# Designing a minibinder against thioredoxin

The target is thioredoxin: MGKYIDLNKNNIKENIQEGVVLVDFWAPWCGPCRMLAPAIDQLAEEFENKAKICKVNTEEEPDLTSEYQVRSIPTILFFKNGEIVDQMIGATTKAKLEEKLNSLL

The starting binder: SREAEIESYFEFLAGLIRAGDATVDELVEEGEIMEADLGERFPDVTIEELRRRLLKRLEEVKDPEARREVLRRAEEFLKELDKELKRKQ

A model of the two together, with the target as the first chain:
Amino acid sequence: MGKYIDLNKNNIKENIQEGVVLVDFWAPWCGPCRMLAPAIDQLAEEFENKAKICKVNTEEEPDLTSEYQVRSIPTILFFKNGEIVDQMIGATTKAKLEEKLNSLL
Amino acid sequence: SREAEIESYFEFLAGLIRAGDATVDELVEEGEIMEADLGERFPDVTIEELRRRLLKRLEEVKDPEARREVLRRAEEFLKELDKELKRKQ
Repeated sequence: MGKYIDLNKNNIKENIQEGVVLVDFWAPWCGPCRMLAPAIDQLAEEFENKAKICKVNTEEEPDLTSEYQVRSIPTILFFKNGEIVDQMIGATTKAKLEEKLNSLL
Repeated sequence: SREAEIESYFEFLAGLIRAGDATVDELVEEGEIMEADLGERFPDVTIEELRRRLLKRLEEVKDPEARREVLRRAEEFLKELDKELKRKQ
């Protein structure tokens, strides 16, 4: 059951309010986003019951993308209890994402 | 554009190599993902073209010592990637 959650303007607030949340801002046409996608899928499984792994499709959610000041993709925002506590823009690895998530738990 | 999309894959890998904190195994994993995705989307891009584009971007690093290190890391990565791709054939 460890799957990522698709966020939109209607459900994002309830999903980021509590605990550690990773949000991946992506688009289908974005090659680097596609390169990162397997890592996001694996993290969703591995962090089940520890952290919430989420994605925002920037093509479908331009207002959310603007609201969180995401200016390039992929961008990953890390939330802890409703606050943005870190971000990673561009190239990263599963290991770096995992290390950051563990540090926030 | 097609060319911009193709280049974005190499900028991703070049970025990981320039940052210097990805292991060879992590680079190979990303290289395998790139090869599979590019092969599906742009089947006319050959493995030799992939090598050429990556090295060209890393040769543009201005500091000579940094350039030497990233090229050394890139060659190690490319050698291991080639080995992994052949093993799966």

Every structure and binding effect described here is computed, and none has been measured.

## Round 1: L13I and A22V

Binder L13, in helix 1, rests against target M35, while binder A22, in a loop, only grazes target T93. Mutating the pair is expected to help, and the variant becomes the parent, the design on which further mutations are made.

I13 keeps the contact with M35, and V22 now sits against T93. The larger valine probably fills spare room, although neither mutation is tested alone.

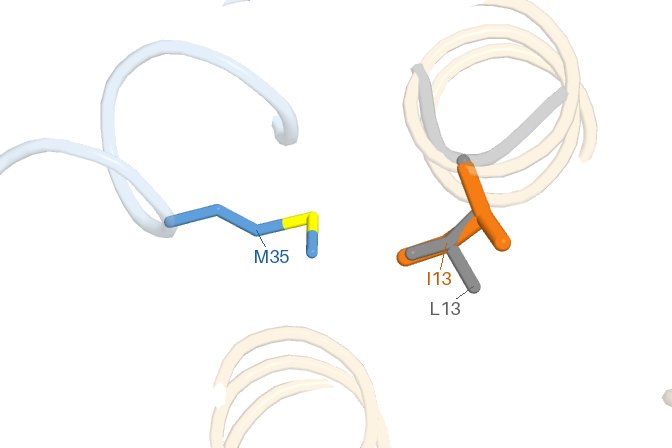
L13I beside target M35, with the old side chain gray, the new one orange and the target blue. Each close-up shows one of several predicted models, with close polar atoms joined by dashes; the text follows the consensus of the predictions, so the two can differ.

## Round 2: F12Y and D21W

Binder F12, in helix 1, lies against target P32, M35 and A91, and the binder's loop residue D21 forms a salt bridge with target K96. The variant scores far below the parent and is dropped.

It cannot be placed reliably on the target. Tyrosine may push a hydroxyl into a nonpolar patch, and tryptophan cannot supply the salt bridge.

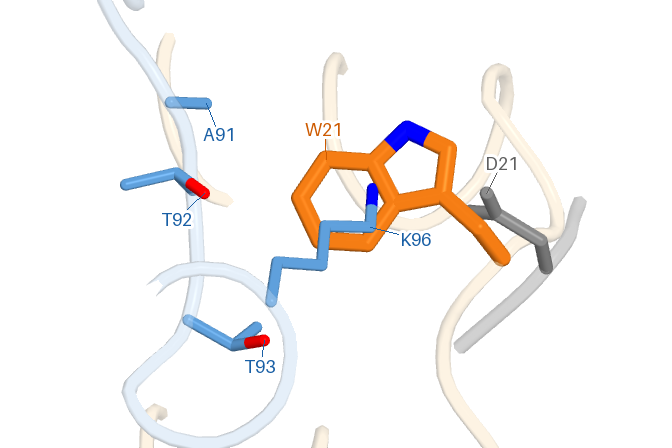
D21W overlaid on the parent's pose, with target A91, T92, T93 and K96.

## Round 3: D37W and R41E

Both binder residues lie in helix 2 and touch target R34: D37 forms a salt bridge, whereas R41 brings a like charge close. The modelled interaction gets much weaker, so the parent stays.

No dependable pose emerges. Glutamate ought to relieve the repulsion, so the lost D37 bridge or tryptophan's bulk may be responsible.

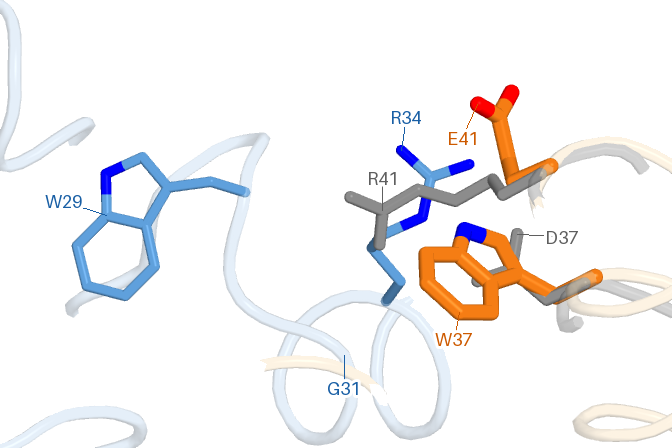
D37W and R41E overlaid on the parent's pose, near target W29, G31 and R34.

## Round 4: E30D and D37E

In binder helix 2, E30 brushes target M35 and T93, and D37 pairs with target R34. This variant is inferior by the score and is set aside.

Its placement is uncertain. Both mutations preserve charge, which suggests that side-chain length matters, perhaps to the geometry of the salt bridge.

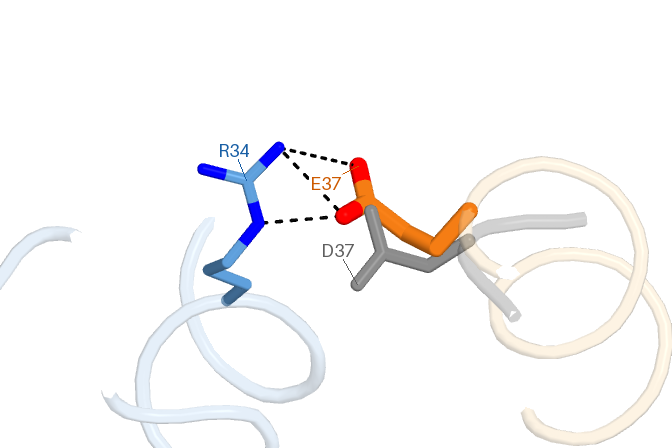
D37E beside target R34.

## Round 5: R41N and K83E

Binder R41 lies against target R34, while binder K83, in helix 4, has no lasting target contact. The mutations are expected to hurt badly and are not kept.

The new contacts cannot be read with confidence. Asparagine removes the repulsion but may be too short to cover R34, and K83E could act through the binder's fold or overall charge.

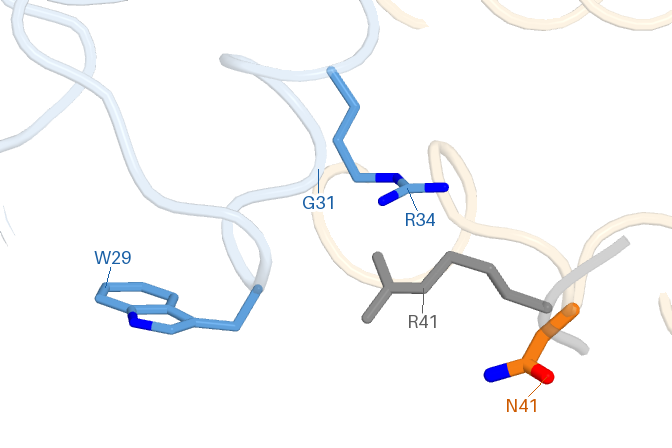
R41N overlaid on the parent's pose, near target W29, G31 and R34.

## Round 6: E5M and F12D

In binder helix 1, E5 skims target W29, and F12 covers target P32, M35 and A91. The result is expected to be a much weaker binder, and the parent stands.

The prediction settles on no clear pose. Replacing an aromatic ring with a small, charged group probably sacrifices hydrophobic contact, and burying that charge would be costly.

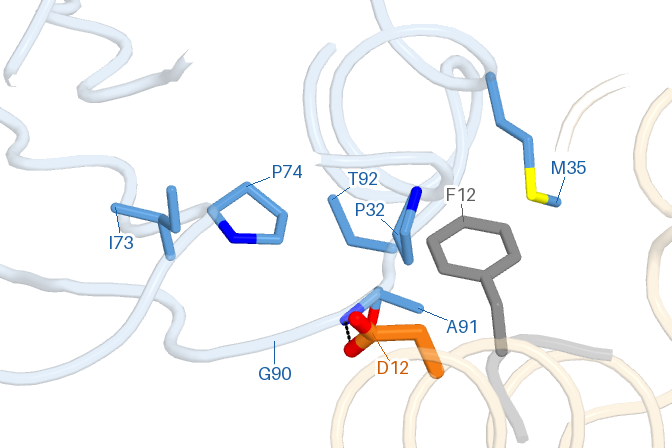
F12D among target residues including P32, M35, G90 and A91.

## Round 7: D21K and R41L

Binder D21 pairs with target K96, and binder R41 adjoins target R34. Scoring far below the parent, the variant is discarded.

How it would dock is unclear. Lysine at 21 likely turns attraction to K96 into repulsion, and leucine's effect cannot be separated from that.

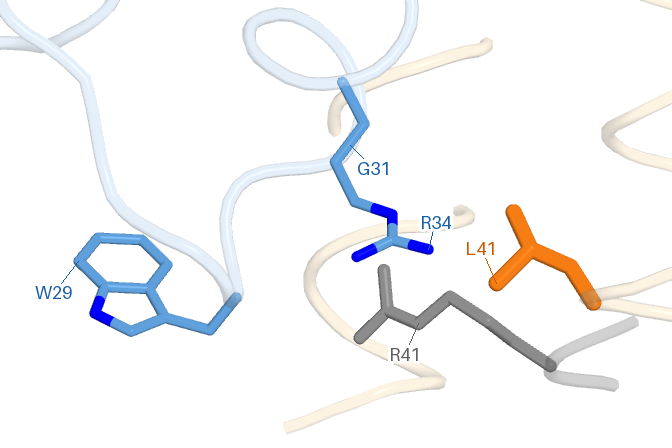
R41L overlaid on the parent's pose, near target W29, G31 and R34.

## Round 8: E30F and L38M

In binder helix 2, E30 makes only glancing contact with target M35 and T93, and L38 has no steady partner on the target. The modelled interaction gets much stronger, and both mutations carry forward.

F30 nestles against target M35, L36 and T93, while M38 stays out of contact. The ring is the likelier cause, since it suits this largely nonpolar surface better than a carboxylate does, but the two mutations are not separated.

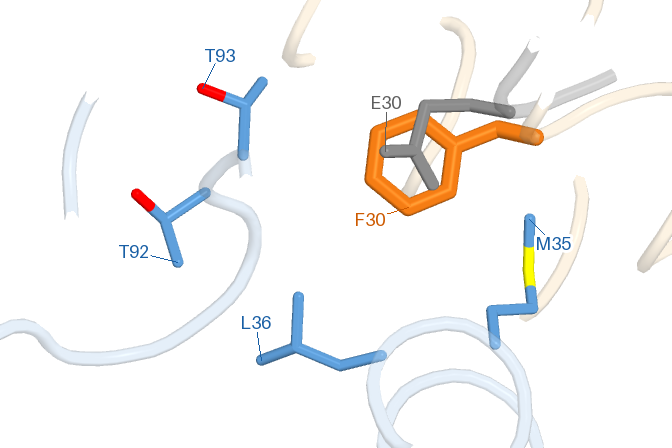
E30F with target M35, L36, T92 and T93.

## Round 9: R41Y and A66K

Binder R41 still sits against target R34, and binder A66, in helix 4, is off the interface. The variant scores below the parent and is not retained.

Y41 lies against R34, and binder Y9 gains a hydrogen bond to that arginine, but binder V22 loses its contact with target T93. That loss, or an indirect effect of K66, may outweigh the gain.

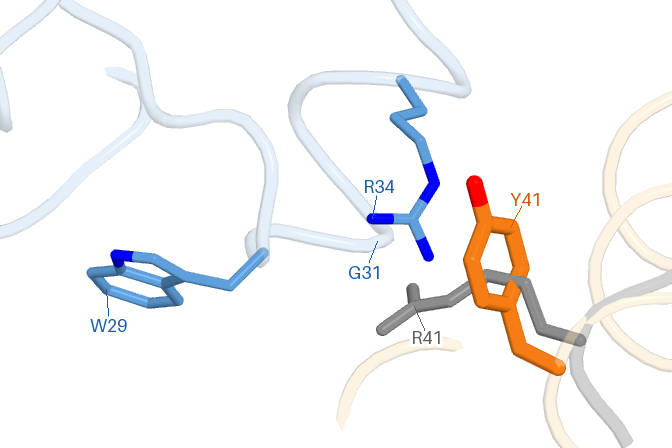
R41Y near target W29, G31 and R34.

## Round 10: F30T, E35F, R67K and L71K

Binder F30 covers target M35, L36 and T93. The binder's E35 (helix 2), R67 and L71 (helix 4) make no consistent target contact. Together the mutations are expected to hurt greatly, so the parent remains.

No trustworthy pose results. Threonine probably cannot fill the ring's place, and lysine at 71 may also disturb the fold.

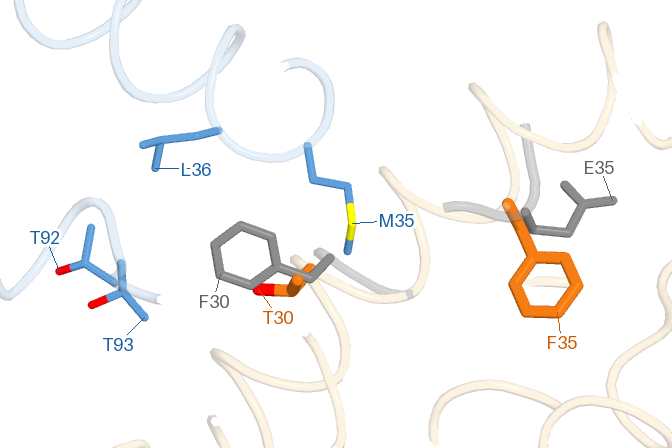
F30T and E35F with target M35, L36, T92 and T93.

## Round 11: E35Q and R41Y

Binder E35 is outside the interface, and binder R41 touches target R34. This pairing is far inferior by the score and is dropped.

Q35 finds no target partner, and Y41 only grazes R34. As in round 9, binder Y9 gains its hydrogen bond while binder V22 loses target T93. Looser packing may contribute, but the contacts do not fully explain so large a fall.

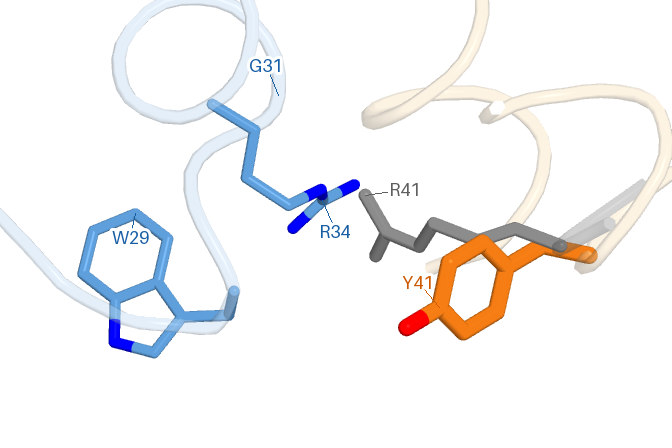
R41Y with target W29, G31 and R34.

## Round 12: A4R, I13M, I33L and R41Y

In binder helix 1, A4 has no steady target contact and I13 meets target M35. In helix 2, I33 rests on target M35 and P38, and R41 on target R34. The combination is superior by the score and becomes the parent.

R4 stays off the target, M13 only brushes M35, L33 keeps M35 and P38, and Y41 lies against R34. Binder Y9 hydrogen-bonds to R34, and binder F12 now also reaches target G90. Unlike in the earlier Y41 variants, binder V22 holds on to target T93. Tyrosine may therefore pay off only when the surrounding packing survives, though no single mutation can take the credit.

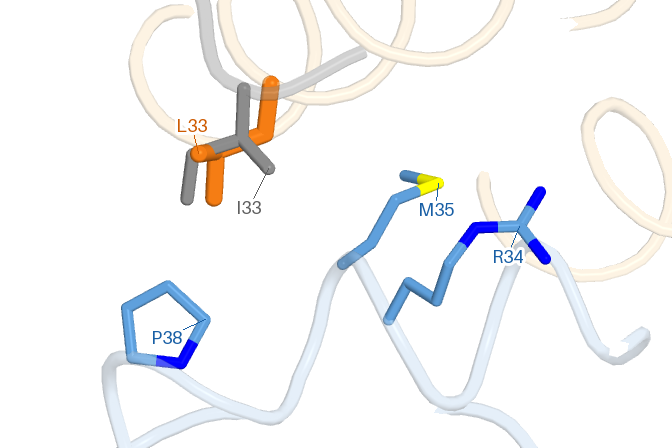
I33L beside target R34, M35 and P38.

## Round 13: E5D and D21H

Binder E5 lightly touches target W29, and binder D21 bridges to target K96. The variant is expected to be a far weaker binder and is set aside.

Neither new residue keeps a steady target contact, and the binder shifts position. This suggests that the salt bridge anchors the loop, consistent with rounds 2 and 7.

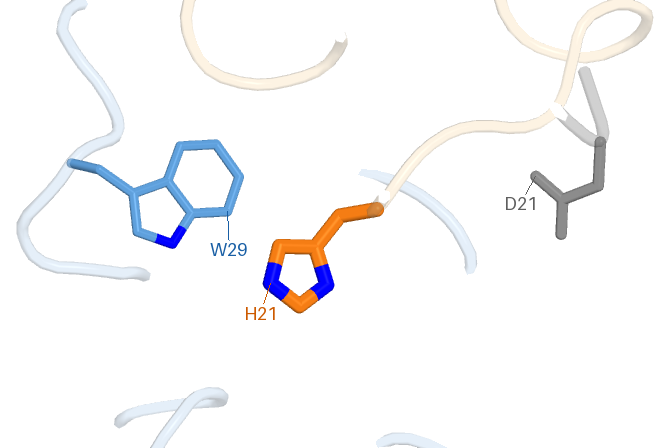
D21H with the parent overlaid on the variant's pose, and target W29 drawn.

## Round 14: G15V and V22D

Binder G15, in helix 1, just reaches target A91, and binder V22 sits against target T93. The modelled interaction gets much weaker, and the parent is kept.

The binding arrangement is unresolved. Valine may crowd the space glycine leaves open, while aspartate puts a charge where a nonpolar side chain met T93.

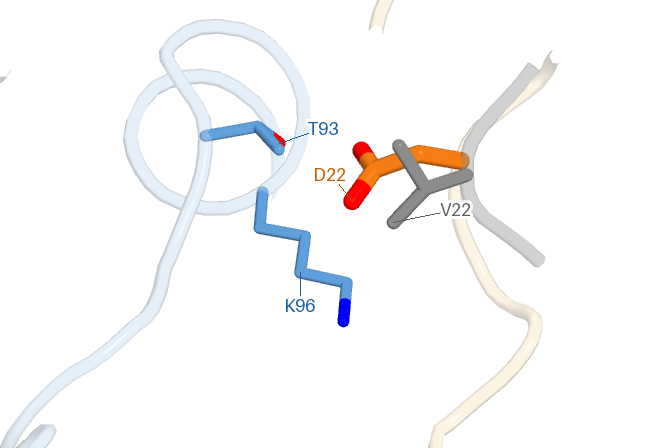
V22D overlaid on the parent's pose, near target T93 and K96.

## Round 15: Y9F, F30T, M34K and Y41T

Binder Y9, in helix 1, touches target G31 and M35 and hydrogen-bonds to target R34. In helix 2, binder F30 covers target M35, L36 and T93, binder M34 meets target M35, and binder Y41 meets target R34. The variant scores far below the parent and is discarded.

No reliable pose is found. Plausible costs include the lost hydroxyl at 9, the lost rings at 30 and 41, and a new charge beside target M35.

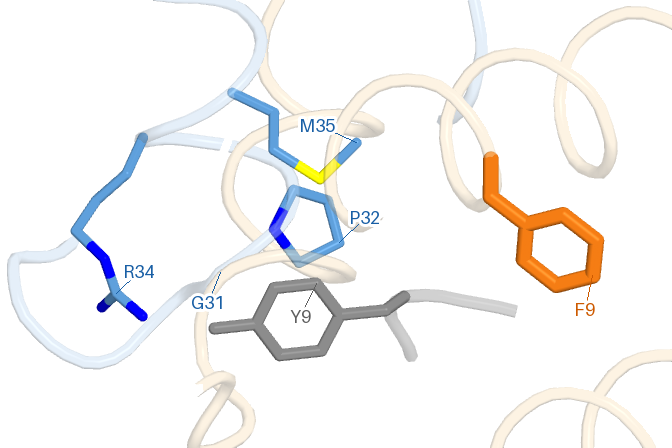
Y9F overlaid on the parent's pose, with target G31, P32, R34 and M35.

## Round 16: E26H and F30Q

In binder helix 2, E26 skims target T93 and A95, and F30 lies on target M35, L36 and T93. These mutations are expected to hurt severely and are not adopted.

H26 only brushes T93, and Q30 retains just a faint contact with M35. Lost hydrophobic packing is the likely cause, in line with both F30T variants.

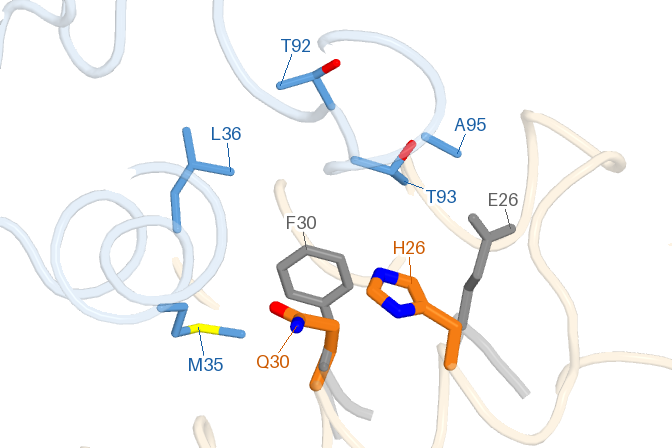
F30Q and E26H with target M35, L36, T92, T93 and A95.

## What the target wants

The best design comes from round 12 and scores far above the start. It carries A4R, L13M (by way of I13), A22V, E30F, I33L, L38M and R41Y.

Its sequence: SREREIESYFEFMAGLIRAGDVTVDELVEFGELMEADMGEYFPDVTIEELRRRLLKRLEEVKDPEARREVLRRAEEFLKELDKELKRKQ

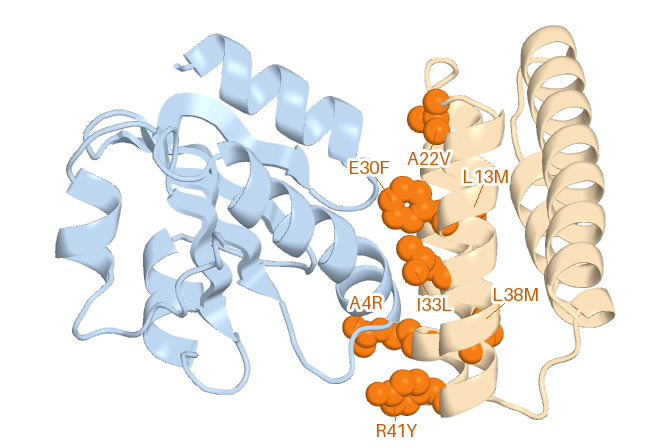
The final complex, with the target pale blue, the binder pale orange and side chains that differ from the start as orange spheres.

The predictions favor nonpolar side chains around target M35, supplied by binder Y9, F12, F30, L33 and M34. Phenylalanine suits position 12, where it also covers target P32, G90 and A91, and position 30, where it reaches target L36 and T93. Binder S8 adds contact with target P32, while the aliphatic binder residues L16 and V22 cover target A91 to T93.

For the charged contacts, they favor aspartates at binder positions 21 and 37, paired with target K96 and R34. Binder Y9 offers R34 a hydrogen bond, whereas the value of binder Y41 appears to depend on the accompanying mutations.

Because mutations always come in groups, lessons about single positions remain inferences. With that caution, the predictions argue against small or polar replacements at binder positions 12 and 30, charges at 22 or 34, added bulk at 15, and giving up either aspartate.